# Reading an antibody interface on a helix-turn-helix regulator

The surface this antibody Fv covers is a patch of helices and loops on a helix-turn-helix transcriptional regulator from Lachnospiraceae. It mixes hydrophobic, polar and charged side chains.

Target: MCKGVKNKIISELDVFRALVEARISQNLTQKELAARTGIDQADISKLENGTRNPSLNLLKRLADGMGMVLRIEFVPKRK

Starting design: VH: QVQLQESGPGLVKPSETLSLTCTVSGFSVSSADLHWVRQAPGKGLEWLGVITTSGSTEYNTPFTSRLTISVDTSKNQFSLKLSSVTAADTAVYYCARELGGALDHWGQGTLVTVSS VL: EIVLTQSPDFQSVTPKEKVTITCRASQWIEFMLHWYQQKPDQSPKLLIKHAKKLESGIPSRFSGSGSGTDFTLTINSLEAEDAATYYCQQYDNNPLTFGQGTKLEIK

Predicted structure:
């Protein structure tokens, strides 16, 4: 019986991979994203390699810095 | 040059609605998220809420039933209405602009006193 | 709601000395924290963004550090004009919240 958040949960969608792919899709280095957002480059690197899911506010901030809009979808599973 | 300035009545009677306007210059109200923050005399800062560039609003939990933030793009203003005020709502009220996740410009603040 | 606890509440400080103010978050907020300075009868002024980024026009004697839950504002050589109340503010999760403030006075 699992209750609460005690272990890292690996999901089918990796938010960190999505963030890296979004940044690269905009031809941005970590340094350039840091300049646009004001977030320290070392913190962007830690975030992209981190063990904690980003908050919605952080995702919105990063999307804005990339010139992108955050959109969240729920897709039905196939049987 | 980015400027924000609060205006409105400095005295409001209990149970009535506190109404403030923030007039901005140097940017469009439609181009940035806009916040209201207050500070009771001798106390710390309290976030009231935000109106986003899309027109969506979010309010701090204690104020969800009493607070309305709105924008008037034609006048380059945004406003706060806080209904059913009590003495606990006496504070300096600030409007502020959000850039990059931070409140980078603030108005000078206006004291609103709730008193009979 | 994320609670920010600052330490100390008040400090009387000699000019030219190093001053350290701490802010502890009630939960992990990454680097999602700002610092503001408020002088008497003035509105707050943004000092530091995202825990570490010095805002344009702010003297280099101010710096910020920390991540996760523990954050620090440092004034490396205090000047008389730095007498003010300092607030941390988190933006990781709504509602946005501020620390209770740290008042610095000059001896």
């Amino acid at each position: 019986m699992c209750k609460g958040v005690k272990n890292k949960i690996i999901s089918e969608l990796d938010v960190f991979r999505a963030l890296v792919e979004a940044r690269i899709s905009q031809n941005l280095t970590q340094k350039e994203l840091a300049a646009r957002t004001g977030i320290d480059q070392a913190d962007i690197s830690k975030l992209e390699n981190g063990t904690r899911n980003p908050s919605l506010n952080l995702l919105k901030r990063l999307a804005d810095g990339m010139g992108m809009v955050l959109r969240i979808e729920f897709v039905p599973k196939r049987k | 040059q980015v400027q924000l300035q609060e205006s409105g009545p400095g005295l409001v009677k209990p149970s009535e609605t506190l109404s403030l306007t923030c007039t901005v210059s140097g940017f469009s109200v439609s181009s940035a998220d806009l916040h209201w923050v207050r500070q009771a005399p001798g106390k710390g800062l309290e976030w009231l809420g935000v109106i986003t560039t899309s027109g969506s609003t979010e309010y701090n939990t204690p104020f969800t039933s009493r607070l309305t933030i709105s924008v008037d793009t034609s006048k380059n203003q945004f406003s706060l209405k806080l209904s059913s005020v009590t003495a606990a709502d006496t504070a300096v009220y600030y409007c502020a602009r959000e850039l990059g996740g931070a409140l980078d410009h603030w108005g000078q603040g206006t004291l609103v006193t709730v008193s009979s | 709601e994320i609670v920010l606890t600052q330490s100390p509440d008040f400090q009387s400080v000699t000019p030219k000395e190093k001053v350290t103010i701490t802010c502890r978050a009630s939960q992990w907020i990454e680097f999602m924290l700002h610092w503001y300075q408020q002088k008497p009868d003035q509105s707050p002024k943004l000092l530091i963004k995202h825990a570490k980024k010095l805002e344009s026009g702010i003297p280099s004697r101010f710096s910020g550090s920390g991540s996760g839950t523990d954050f620090t504002l440092t004034i490396n050589s205090l000047e008389a004009e730095d007498a003010a109340t300092y607030y941390c503010q988190q933006y990781d999760n709504n509602p946005l919240t501020f620390g209770q403030g740290t008042k610095l006075e000059i001896k």

All structures and outcomes here are computed predictions, not measurements. Binder residues carry H: for the heavy chain or L: for the light chain, and target residues have no prefix. Numbering is sequential along each chain.

At the start, CDR-L1 lies against I39, D43, R52, N57 and L58, while CDR-L2 meets T37 through D40, along with D43. CDR-L3 hydrogen-bonds to S55 and N57, and CDR-H3 to R61. Each step edits the reference, meaning the best design so far, and is compared with it.

## Step 1

Should you expect L:F31R + L:N93T to boost binding?

Result: No, expect a decline. L:F31 in CDR-L1 rests against I39, D43 and L58, whereas L:N93 in CDR-L3 only grazes N57. The variant has no reliable pose. A charge between two hydrophobic residues may be costly, though neither edit is tested alone.

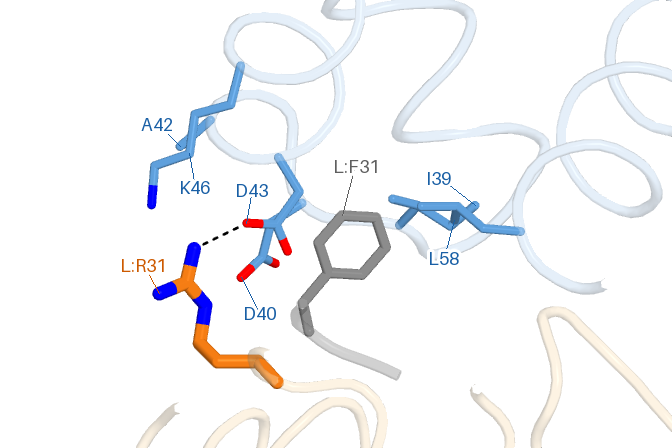
L:F31R near target I39, D43 and L58, with the old side chain gray, the new one orange and target residues blue. Each close-up shows one of several predicted models, with close polar atoms joined by dashes; only those that persist from model to model count as bonds in the text.

## Step 2

Does L:E30F strengthen the binder's predicted hold on the target?

Result: Yes, the modelled hold is far stronger. The glutamate in CDR-L1 hardly reaches R52 and L58, but phenylalanine nestles against L47, R52, N53, P54 and L58. Its ring probably covers leucine and proline surfaces that a carboxylate suits poorly. L:E30F joins the reference.

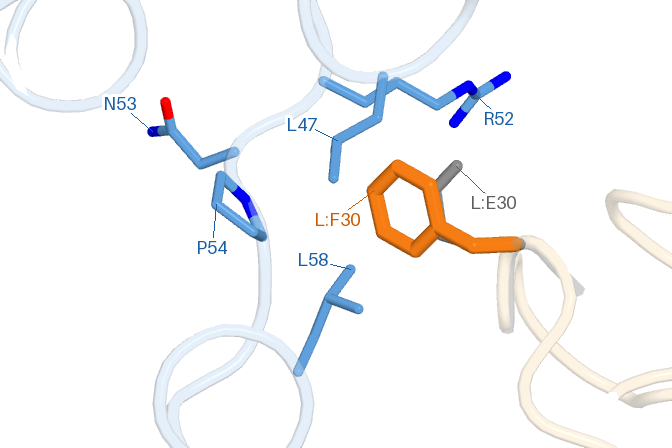
L:E30F among target L47, R52, N53, P54 and L58.

## Step 3

How do L:W28S + L:F31D affect the thermodynamic favourability of binding?

Result: It is predicted to fall sharply. In the reference, L:W28 leans on R52 and L:F31 covers I39, D43 and L58. The variant cannot be placed with confidence. Losing both CDR-L1 rings plausibly removes packing, and the new aspartate may also repel D43.

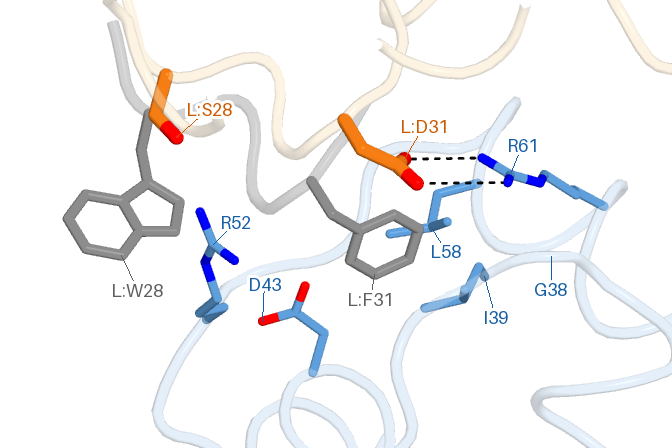
L:W28S + L:F31D with target I39, D43, R52 and L58.

## Step 4

Is a boost in binding likely from L:W28Q + L:M32V?

Result: No, expect a steep decline. These CDR-L1 edits replace the ring against R52 and the methionine lying on N57 and L58. The new contacts are uncertain, but glutamine lacks tryptophan's broad face and valine lacks methionine's reach, so either could be responsible.

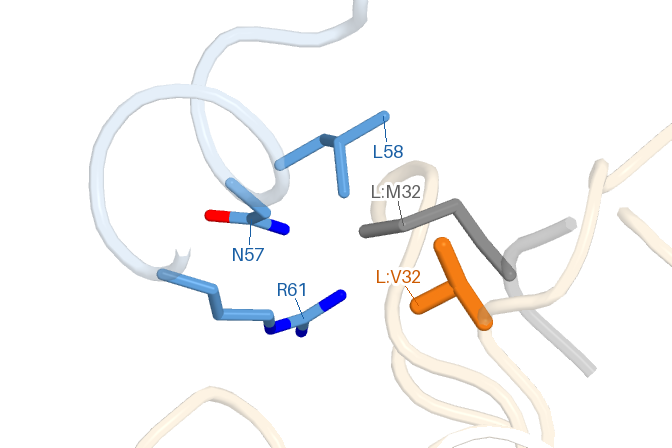
L:M32V beside target N57, L58 and R61.

## Step 5

Do L:F31T + L:K52Y tighten the modelled grip?

Result: No, predicted binding is much weaker. Besides the ring on I39 and L58, this removes a CDR-L2 lysine that forms salt bridges with D40 and D43. No dependable pose emerges. Threonine offers less hydrophobic surface and tyrosine no positive charge, and both losses may matter.

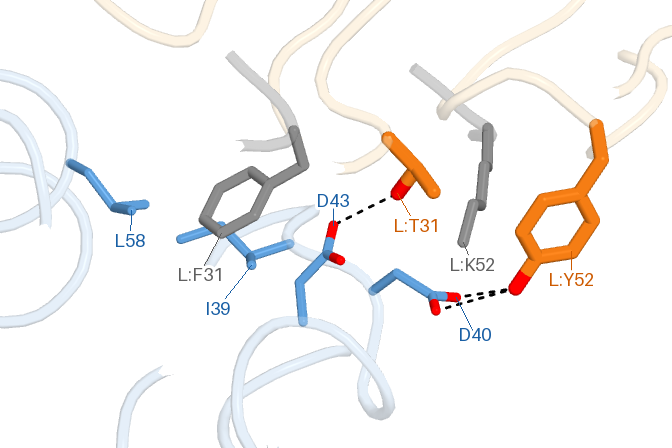
L:F31T + L:K52Y with target I39, D40, D43 and L58.

## Step 6

What does L:Y91L do to the favourability of binding?

Result: The computed favourability drops a long way. L:Y91 in CDR-L3 hydrogen-bonds to N57 through its backbone, which leucine could in principle do too. The variant has no trustworthy pose, and the contacts do not explain the loss.

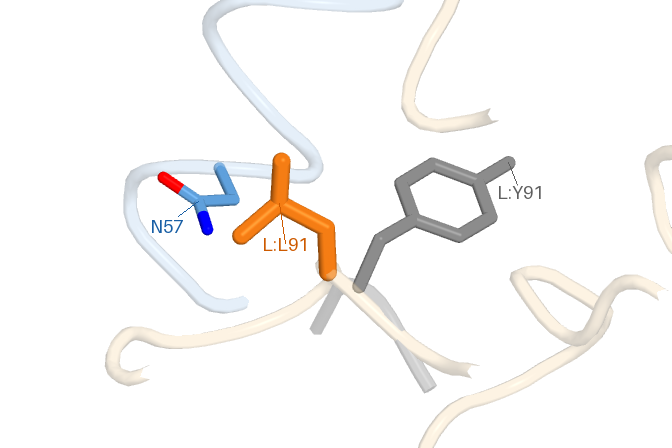
L:Y91L laid onto the reference pose beside target N57.

## Step 7

Should you expect better binding from H:G100N + L:K52S?

Result: No, a large decline is likely. The backbone of H:G100 in CDR-H3 hydrogen-bonds to R61, and L:K52 pairs with D40 and D43. The variant's placement is unresolved. Serine cannot supply those salt bridges, and asparagine might crowd the heavy-chain loop.

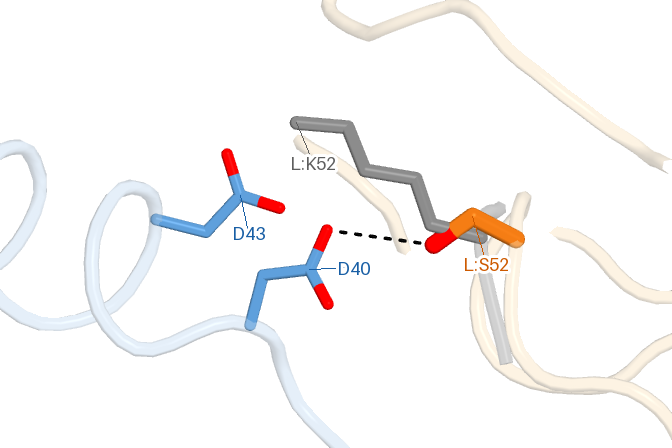
L:K52S near target D40 and D43.

## Step 8

Do L:Y91L + L:N93L strengthen the predicted hold?

Result: No, it becomes far weaker in the model. The original CDR-L3 residues meet N57 through a backbone bond and a faint contact, respectively, and the leucines yield no reliable pose. L:Y91L already fares badly alone, and adding L:N93L does not rescue it.

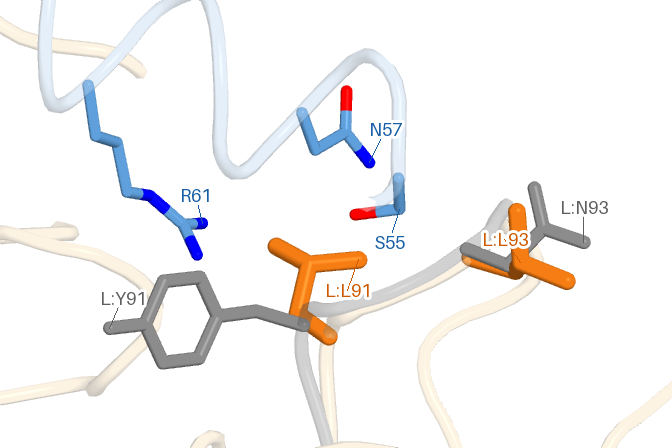
L:Y91L + L:N93L with target S55, N57 and R61.

## Step 9

How is the favourability of binding affected by H:T53R?

Result: It is predicted to be about the same. Neither threonine nor arginine at this CDR-H2 position keeps a steady contact with the target here, which probably explains the indifference. The reference keeps threonine.

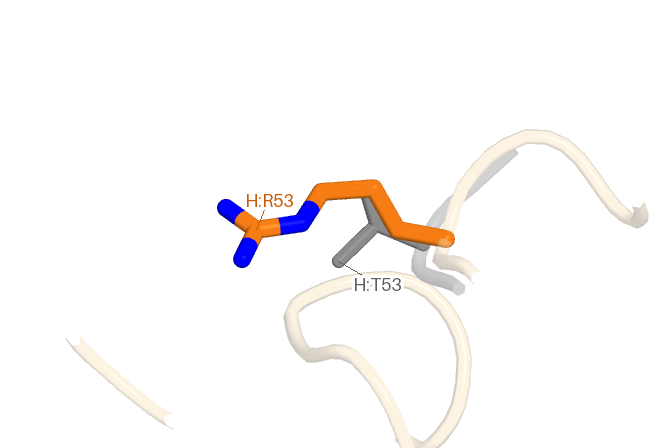
H:T53R, with no target residue close enough to draw.

## Step 10

Are H:G100A + L:D92R likely to boost binding?

Result: No, expect a large drop. H:G100 bonds to R61, while L:D92 in CDR-L3 holds S55 through both backbone and side chain. The new contacts cannot be assigned. Arginine is no substitute for aspartate as a hydrogen-bond acceptor, and even alanine may restrict a glycine-containing loop.

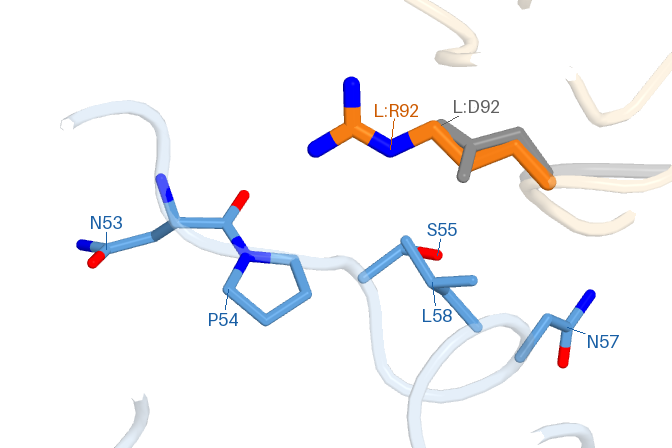
L:D92R laid onto the reference pose near target P54, S55 and N57.

## Step 11

Do L:Y91D + L:N93Q give the binder a firmer modelled hold?

Result: Yes, predicted binding strengthens. L:D91 keeps the backbone bond to N57 and adds a salt bridge with R61. L:Q93 remains peripheral, brushing S55 as well as N57. The charge pair is a plausible explanation, although no variant isolates it. Both edits enter the reference.

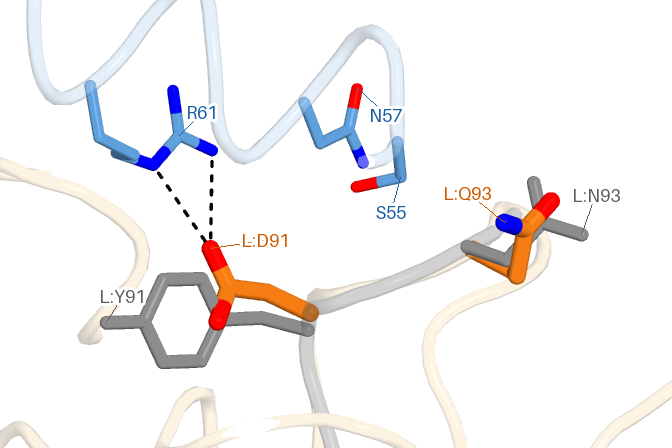
L:Y91D + L:N93Q with target S55, N57 and R61.

## Step 12

How does favourability respond to H:G101K + L:D92T?

Result: It goes down steeply in the prediction. H:G101 in CDR-H3 just reaches R61, and L:D92 bonds to S55. With no settled pose, the cause is an inference: lysine may repel R61, or threonine may fail to reproduce the side-chain bond to S55.

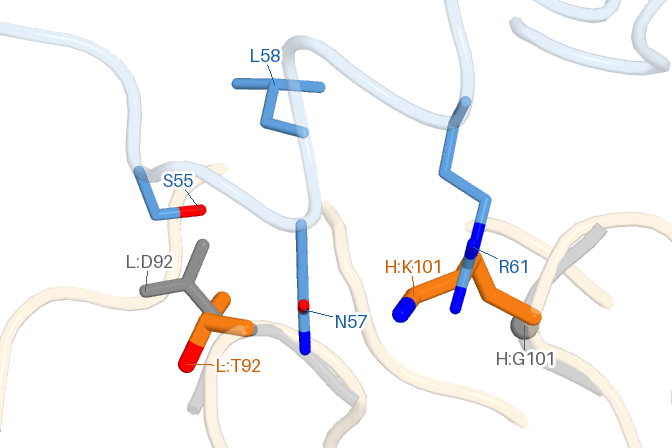
H:G101K + L:D92T laid onto the reference pose near target S55, N57 and R61.

## Step 13

Should you expect H:T53R + L:D91R to boost binding?

Result: Yes, a boost is likely. Where H:T53 has no lasting contact, H:R53 now forms a salt bridge with D64. L:R91 retains the backbone bond to N57 but gives up the bridge to R61, and L:M32 loses its contact with N57.

H:T53R makes little difference in step 9, so its reach to D64 seems to depend on the surrounding sequence. Neither edit can take sole credit, and both are carried forward.

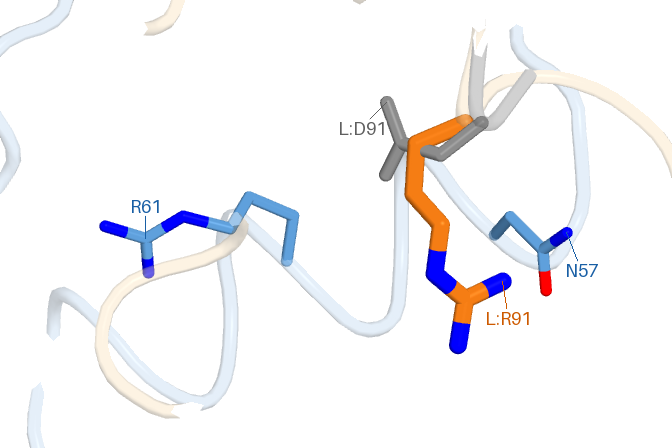
L:D91R beside target N57 and R61.

## Step 14

Do L:K49S + L:K52Y strengthen the computed grip?

Result: No, predicted binding gets far weaker. L:K49, a framework residue, only skims T37 and G38, whereas L:K52 bridges D40 and D43. The variant lacks a convincing pose. Losing the charge beside those aspartates is the likelier cause, though the edits are not separated.

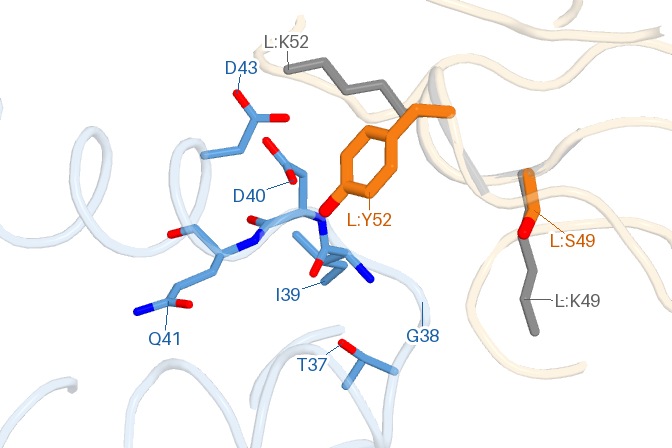
L:K49S + L:K52Y laid onto the reference pose near target T37, G38, D40 and D43.

## Step 15

How does L:K52H affect the thermodynamic favourability of binding?

Result: It is predicted to plunge. This edit isolates the lysine that lies on D40 and pairs with D40 and D43, and no reliable pose remains. Histidine is shorter and mostly neutral, so it probably cannot serve this acidic pair, a reading that also fits the serine and tyrosine variants.

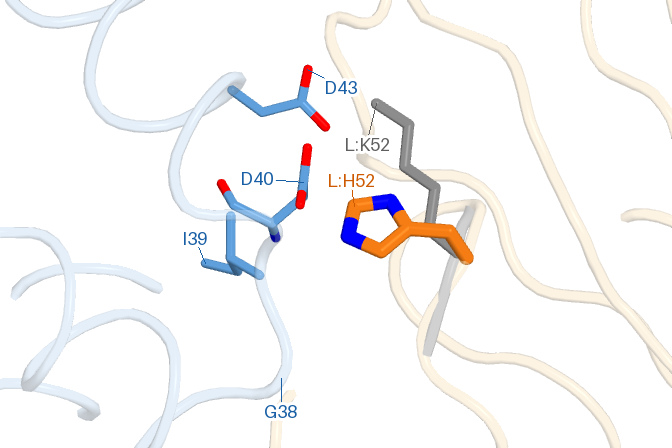
L:K52H laid onto the reference pose near target D40 and D43.

## Step 16

Would you expect a boost from H:G101Y + L:K49Y?

Result: No, expect a severe decline. Both original residues touch the target only lightly, H:G101 at R61 and L:K49 at T37 and G38. Bulky rings might crowd these margins, but the variant's pose is too uncertain to show it.

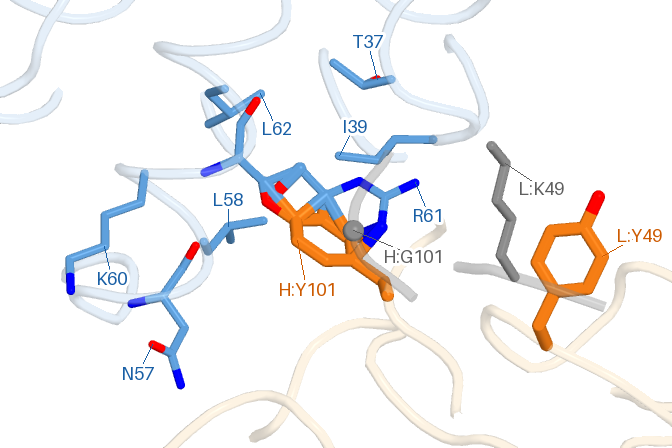
H:G101Y + L:K49Y with target T37, I39, N57 and R61.

## The final design

The best design is the one from step 13, which is predicted to bind far better than the start. It differs from the start by H:T53R + L:E30F + L:Y91R + L:N93Q.

Final design: VH: QVQLQESGPGLVKPSETLSLTCTVSGFSVSSADLHWVRQAPGKGLEWLGVITRSGSTEYNTPFTSRLTISVDTSKNQFSLKLSSVTAADTAVYYCARELGGALDHWGQGTLVTVSS VL: EIVLTQSPDFQSVTPKEKVTITCRASQWIFFMLHWYQQKPDQSPKLLIKHAKKLESGIPSRFSGSGSGTDFTLTINSLEAEDAATYYCQQRDQNPLTFGQGTKLEIK

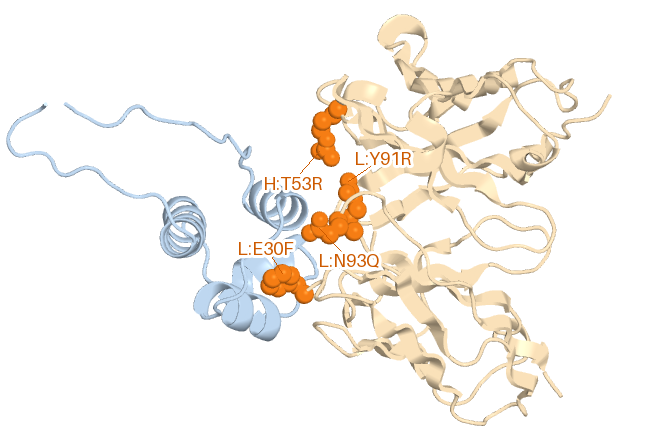
The whole final complex, with the target pale blue, the binder pale orange and side chains that differ from the start as orange spheres.

## What this target wants

The predictions favour large hydrophobic side chains in CDR-L1. The clearest case is L:F30, against L47, R52, P54 and L58. Beside it, L:W28 covers R52, L:F31 covers I39, D43, L47 and L58, and L:M32 lies on L58 and R61. Smaller or polar replacements at those three positions fare poorly, though only in paired edits.

Around this core, the models favour lysine at L:52 for D40 and D43, and aspartate at L:92 for S55. Arginine at H:53 reaches D64 in the final context. L:H50 bonds to T37 and R61, and L:N94 to N57, but neither is varied. L:91 holds N57 through its backbone, and both aspartate and arginine appear there in improved designs, so no simple charge rule applies.

The predictions argue against leucine at L:91 and against giving up the positive charge at L:52. More tentatively, since those edits always come in pairs, they also discourage replacing L:K49 or adding side chains at H:G100 and H:G101 beside R61.